Substitutions in a nanobody modelled against a DUF2283 protein

The binder covers a strand-rich face of a DUF2283 domain-containing protein from the FCB group of bacteria. Acidic side chains lie among valines, an isoleucine and a leucine, and the backbone of one strand edge is open to hydrogen bonding.

The target sequence is: MKVTYDQQTDTLSVILRNDVAVVDSDEEKQGVVLDYGEDGHLVSIEVLEASSWVTDATHVDFERTGQ

The starting nanobody is: QVQLVESGGGLVQAGGSLRLSCAASGRTSSLRATGWFRQAPGKEREIVGAILLAIELTYYADSVRGRVTISRDYAQNTVYLQMNSLKPEDTAVYYCAAMSRGGRFRYSNPDGYDYWGQGTQVTVSS

Computed backbone of the complex, before any changes:
Amino acid sequence: MKVTYDQQTDTLSVILRNDVAVVDSDEEKQGVVLDYGEDGHLVSIEVLEASSWVTDATHVDFERTGQ
Amino acid sequence: QVQLVESGGGLVQAGGSLRLSCAASGRTSSLRATGWFRQAPGKEREIVGAILLAIELTYYADSVRGRVTISRDYAQNTVYLQMNSLKPEDTAVYYCAAMSRGGRFRYSNPDGYDYWGQGTQVTVSS
């Protein structure tokens, strides 16, 4: 799983599957885009205008809860 | 507002290669994807491929798969279409197009693209 922040588009992304082409997208909720492969399953999630919502787009904490 | 300018078109021999450029200016932070389309005389405009700008994942039409590559240059705010093994049937006006946000759509559908360049002619001679 890869997390990226693209400064030029101000987009924070979580890439779930990096070996699958994206064919189709949906922005059902404003500012959140879901990207789908040909199999209809999620490839990536994009948060638009991320600098407006994310406290620090340059830092990610990954934690398994319950440990 | 976004402006797109294509460049790199021209005359090339069959079997040759060509790289097209799409330079974007204006409010480019609103853009999600860049698509390359082409239109031959008497035909409908068709997808060549597209790139999601933030993550650089790509889509390619079956008719060009394996012969084209789309890439992004962050420093120049430019998207490239590298075309190899060109054939006379690749002769067309090539357009770049940019997609901002919006509901649901497929990247191969031209109706989903909000901004279009002027086009650049590619001619492949036999």

Residues are numbered sequentially along each chain, not by an antibody convention. Every structure and every effect on binding described here comes from computation rather than experiment.

Initially, the binder's CDR3 loop runs alongside target residues Val23 to Glu27, CDR2 rests against the target's Thr11, Ile15, Val22 and Val23, and Arg32 of CDR1 pairs with target Asp35. Each mutant is built from and compared with the working design, the best so far. Substituted positions always belong to the binder.

1. For Gly103Asp with Arg104Ser, the prediction is a neutral change. Both sites are in CDR3. Asp103 keeps the glycine's main-chain hydrogen bond with target Glu27, while Ser104 gives up a salt bridge to target Asp24 and only brushes Ser25 and Asp26. The salt bridge appears dispensable in this combination, and the working design stays as it is.

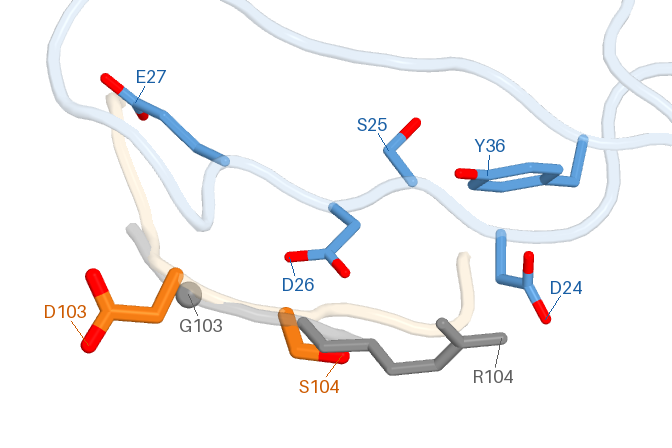
Gly103Asp and Arg104Ser near target Asp24 to Glu27, with old side chains in gray, new ones in orange and target residues in blue. The close-ups each come from a single predicted structure, whose polar contacts are dashed; only those that persist from model to model count as bonds in the text.

2. The expected outcome of Arg101Leu is no real change in binding. This CDR3 arginine only grazes the target's Glu27, Gln30 and Leu48, and leucine finds no lasting contact. At this stage there seems to be little to lose here. The leucine is not kept.

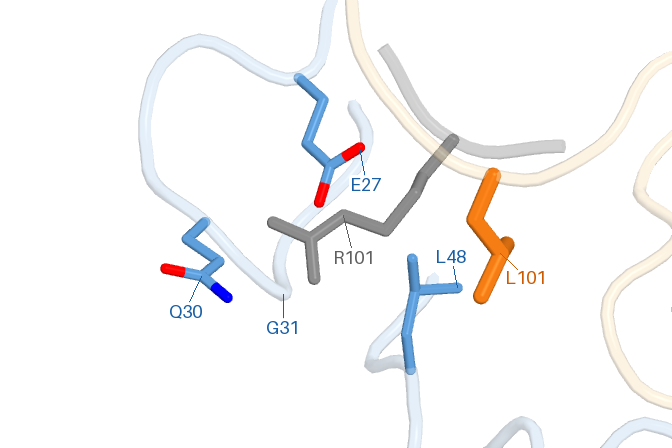
Arg101Leu with target Glu27, Gln30, Gly31 and Leu48.

3. The Ser29Asn mutant is predicted to bind about as well as the working design. In CDR1, either small polar residue makes only glancing contact with the target loop at Gln8 and Thr9, which probably explains the indifference. Ser29 stays.

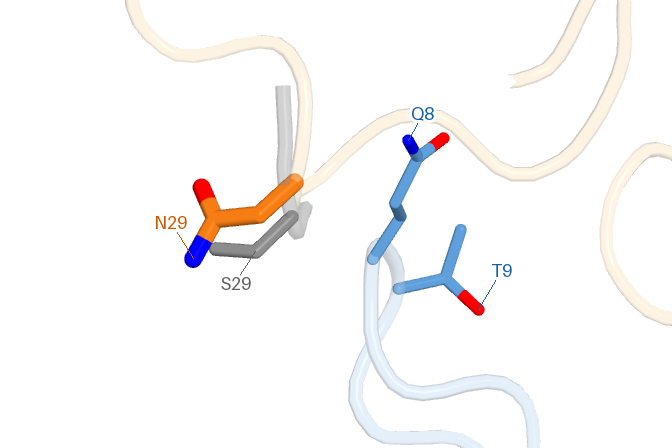
Ser29Asn beside target Gln8 and Thr9.

4. Computationally, the binder carrying Thr58Ser and Phe105Lys compares favorably with the working design. In CDR2, Ser58 skims target Ala21, much as threonine skimmed Ala21 and Val22, and the binder's Leu57 leaves target Val22. In CDR3, Lys105 preserves the main-chain hydrogen bond with target Ser25. These contacts do not explain the gain, although a positive charge may suit the acidic surface. Both substitutions are carried forward.

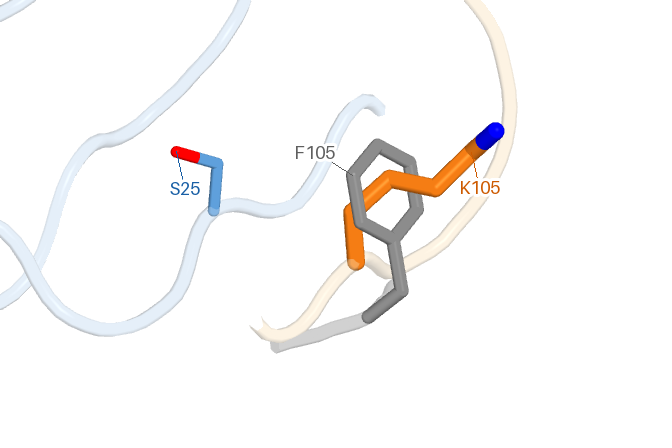
Phe105Lys beside target Ser25.

5. When Leu52Ile and Gly103Pro are introduced, the modelled complex is about as tight as before. Ile52 in CDR2 lies against target Val22, as leucine did. Proline, which has no amide hydrogen, loses the main-chain bond with target Glu27. The binder's Arg104 trades its salt bridge to target Asp24 for a backbone hydrogen bond to Asp26, and its Ile55 reaches target Glu46. Gains and losses may cancel, and neither substitution is kept.

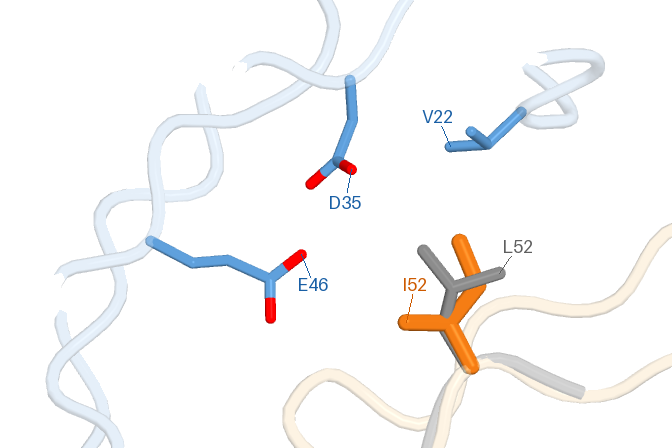
Leu52Ile with target Val22, Asp35 and Glu46.

6. Judged against the working design, Arg101Tyr greatly diminishes predicted binding. In the current model, Arg101 touches target Leu48 and forms salt bridges with Glu27 and Glu49. Tyrosine cannot supply that charge, but the mutant yields no reliable placement on the target, so the cause is uncertain. It is set aside.

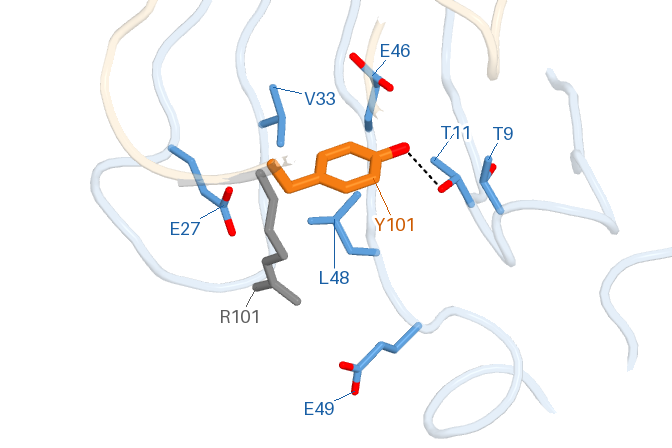
Arg101Tyr with target residues including Glu27, Leu48 and Glu49.

7. For Gly102Glu, Arg104Ser and Tyr107Trp together, the prediction is a large setback. These CDR3 changes replace a glycine whose backbone bonds to target Glu27, an arginine paired with Asp24, and a tyrosine lying along Val22 to Ser25. No dependable complex emerges, and the mutant is dropped. Ser104 was tolerated in mutant 1, so suspicion falls more on the other two substitutions.

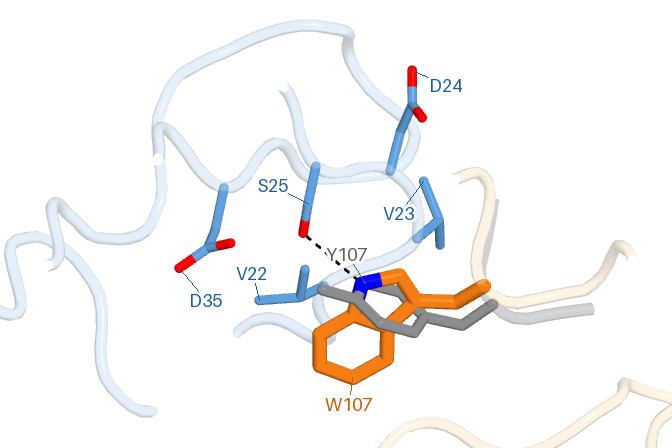
Tyr107Trp with target Val22 to Ser25 and Asp35.

8. The expected outcome of Arg32Gln, Leu52Asn and Arg101Tyr is a gain in binding. Gln32 exchanges the arginine's contact with target Val33 and salt bridges to Asp35 and Glu46 for a hydrogen bond to Ser25. Tyr101 now lies against the target's Val33, Glu46 and Leu48 and hydrogen-bonds to Glu46. Asn52 also bonds to Glu46 while still touching Val22. The binder's Ala54 and Ile55 find new contacts, though its framework Arg72 releases target Asp6 and Gln8. Since Tyr101 alone fared badly, it seems to need a companion change, perhaps the room that Arg32 vacates. All three are carried forward.

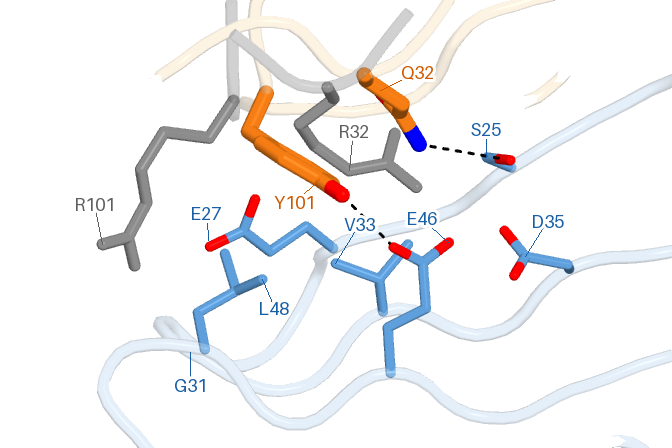
Arg101Tyr and Arg32Gln with target residues including Ser25, Val33, Asp35, Glu46 and Leu48.

9. The mutant combining Gln32Thr, Ile55Lys and Leu57Ser is predicted to bind less well. The shorter Thr32 loses the hydrogen bond to target Ser25. In CDR2, Lys55 keeps target Ile15 but leaves Val22 and Ser44 for Asn18, Val20 and Val43, while Ser57 swaps contact with Asn18 for a bond to the Val22 backbone. The binder's Asn52 also loses target Glu46. The new backbone bonds apparently fail to repay these losses, and the set is discarded.

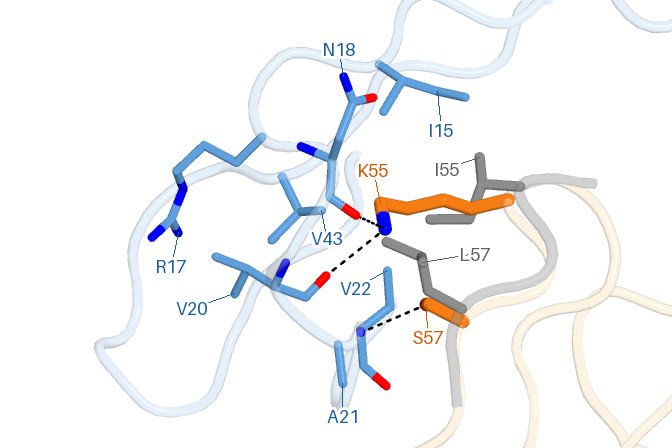
Ile55Lys and Leu57Ser with target residues including Ile15, Asn18, Val20, Val22 and Val43.

10. Computationally, the binder carrying Tyr101Pro and Tyr107Met compares unfavorably with the working design. Pro101 retains only target Leu48. Met107 keeps the target's Val22 and Val23, including the main-chain bond, but loses Asp24 and Ser25. CDR2 also slips from target Val22 and Glu46. Each site gives up an aromatic ring and a hydroxyl, so either could be responsible. Both tyrosines stay.

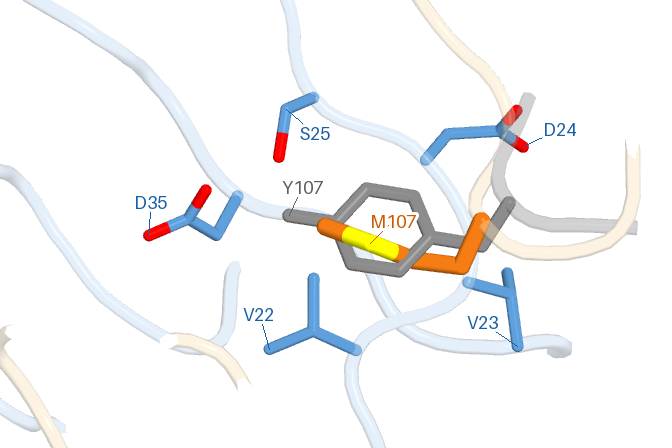
Tyr107Met with target Val22 to Ser25 and Asp35.

11. When Tyr101Leu is introduced, the modelled complex is weaker. Leucine touches target Leu48 but loses Val33 and Glu46, and the hydrogen bond from the binder's Gln32 moves from target Ser25 to Glu46. Hydrophobicity alone seems insufficient in this setting, where tyrosine offers both reach and a hydroxyl for the carboxylate. Tyr101 is retained.

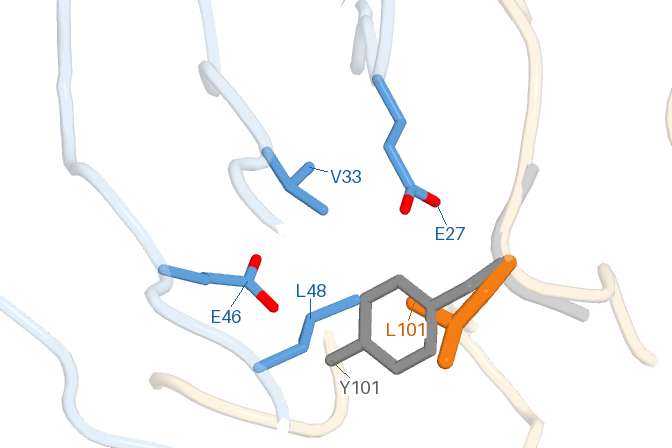
Tyr101Leu with target Glu27, Val33, Glu46 and Leu48.

12. Judged against the working design, Gln32Arg greatly diminishes predicted binding. The restored arginine touches target Ser25 and pairs with Glu27 rather than its former partners, Asp35 and Glu46. The binder's Tyr101 no longer rests against target Glu46. Together with mutant 6, this suggests that Arg32 and Tyr101 compete for space, a cost that new salt bridges do not offset. Gln32 stays.

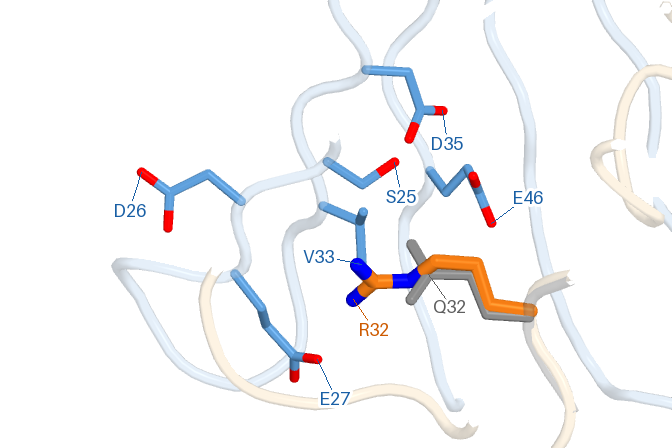
Gln32Arg with target residues including Ser25, Glu27, Asp35 and Glu46.

13. For Gly103Leu, Lys105Ser and Tyr107Glu together, the prediction is a large setback. The original residues pair through their main chains with the target's Glu27, Ser25 and Val23, respectively, and the mutant cannot be placed with confidence. Removing the ring and shifting charge toward the negative beside an acidic strand are plausible causes, but they cannot be separated. None of the changes is kept.

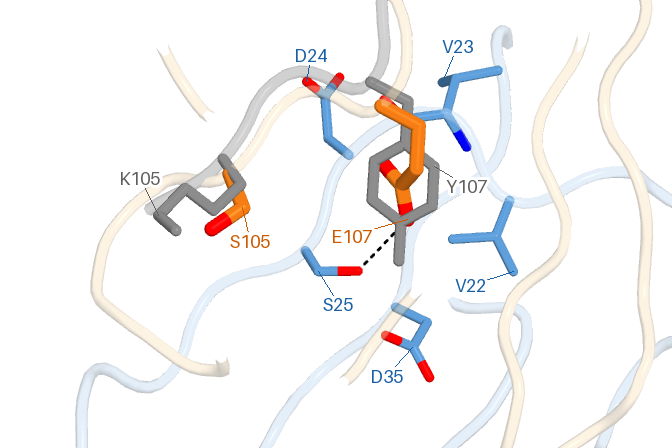
Tyr107Glu and Lys105Ser with target Val22 to Ser25 and Asp35.

14. The expected outcome of Leu57Val is a gain in binding. Leucine touches target Asn18, whereas valine settles against Asp19, Val20 and Ala21. The shorter, branched side chain probably fits this loop more closely. The mutant becomes the working design.

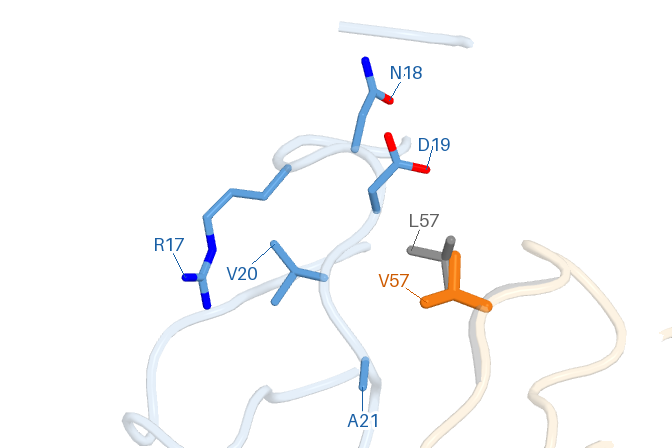
Leu57Val beside the target stretch from Arg17 to Ala21.

15. The mutant combining Ser58Asp and Gly102Glu is predicted to bind far less well. Ser58 scarcely meets target Ala21, while the Gly102 backbone bonds to target Glu27. As in mutant 7, which also carries Glu102, no trustworthy complex is obtained. Repulsion from Glu27 or crowding of the backbone may be involved, although Asp58 adds negative charge too. Both are discarded.

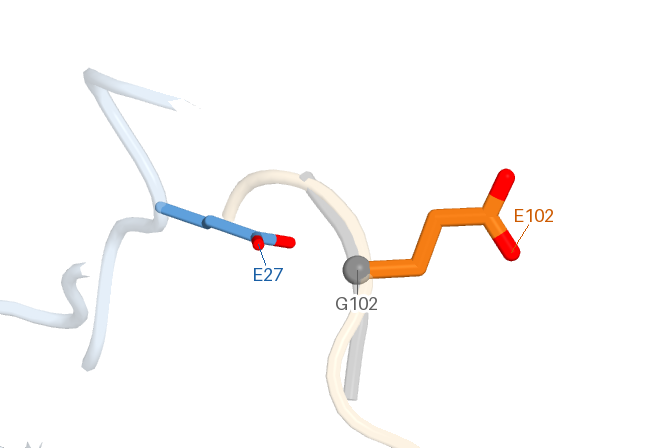
Gly102Glu beside target Glu27.

16. Computationally, the binder carrying Gly102Arg and Arg104Lys compares very unfavorably with the working design. Arg102 loses the backbone bond and only grazes target Glu27, despite its complementary charge. Lys104 keeps target Asp26 but cedes the Asp24 salt bridge to the binder's Arg106, and Asn52 and Ala54 of CDR2 lose target Glu46. Mutants with either charge at position 102 fare badly, hinting that glycine's smallness or flexibility matters, though that position never changes alone. The pair is dropped.

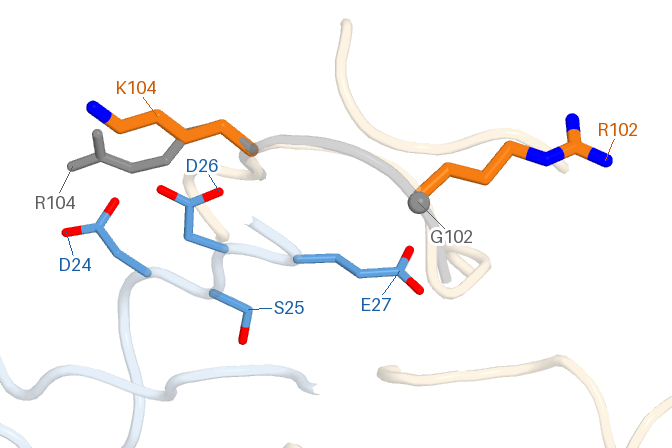
Arg104Lys and Gly102Arg with target Asp24 to Glu27.

17. When Tyr107Trp is introduced alone, the modelled complex is much weaker. Tryptophan keeps the hydrogen bonds to the target's Val23 and Ser25, though it fits less closely against Ser25. Elsewhere, the binder's Ser29, Ala54 and Ile55 lose target Thr9, Glu46 and Val22, respectively, while other contacts form. The larger ring may shift the whole binder, and could also have contributed to the result of mutant 7. Tyr107 stays.

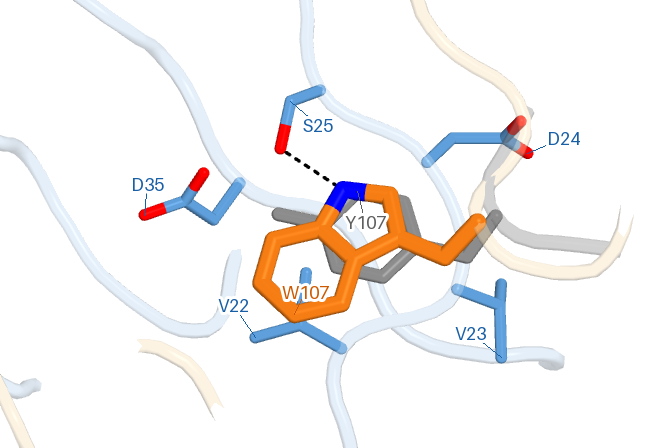
Tyr107Trp with target Val22 to Ser25 and Asp35.

18. Judged against the working design, Lys105Leu diminishes predicted binding. The main-chain bond with target Ser25 survives, so the contacts offer no explanation. As mutant 4 also hints, lysine may suit these acidic surroundings better than a hydrophobic residue does. Lys105 is retained.

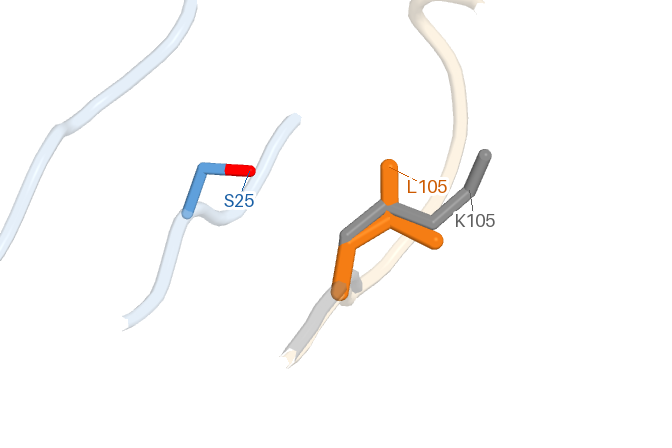
Lys105Leu beside target Ser25.

The best design overall is mutant 14, which carries Arg32Gln, Leu52Asn, Leu57Val, Thr58Ser, Arg101Tyr and Phe105Lys. It is predicted to bind far better than the starting nanobody, and its interface is modelled with confidence.

Its sequence is: QVQLVESGGGLVQAGGSLRLSCAASGRTSSLQATGWFRQAPGKEREIVGAINLAIEVSYYADSVRGRVTISRDYAQNTVYLQMNSLKPEDTAVYYCAAMSYGGRKRYSNPDGYDYWGQGTQVTVSS

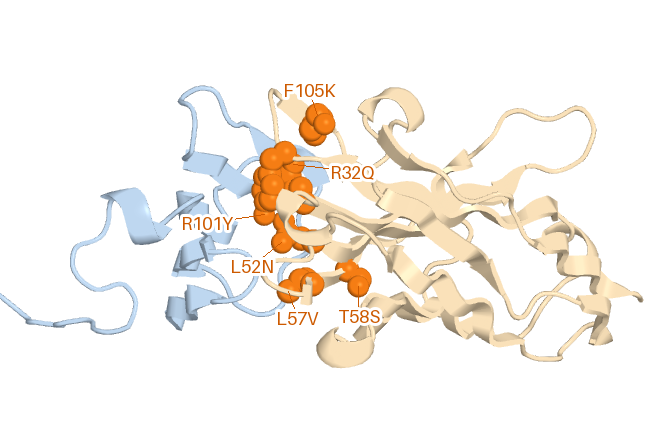
The whole final complex, with the target in pale blue, the binder in pale orange and side chains that differ from the start as orange spheres.

The predictions favor a binder whose CDR3 backbone pairs with the target's Val23, Ser25 and Glu27. Along this edge they favor tyrosine at binder position 107, lysine at 105 and, less certainly, glycine at 102. Over the target's Val33, Glu46 and Leu48, they favor Tyr101 accompanied by the neutral Gln32, with Asn52 also bonding to Glu46. In CDR2, compact hydrophobic residues appear to suit the surface: Ile55 against target Ile15 and Val22, and Val57 against Asp19 to Ala21. Binder positions 29, 103 and 104 tolerate some variation.

The computed results argue against Arg32 alongside Tyr101, tryptophan at 107, and leucine at 105 or in place of Tyr101. More tentatively, they discourage large side chains at 102 and acidic residues at 102 or 107. Acidic as this target is, an added positive charge is favored only where it leaves the backbone pairing and neighboring side chains undisturbed.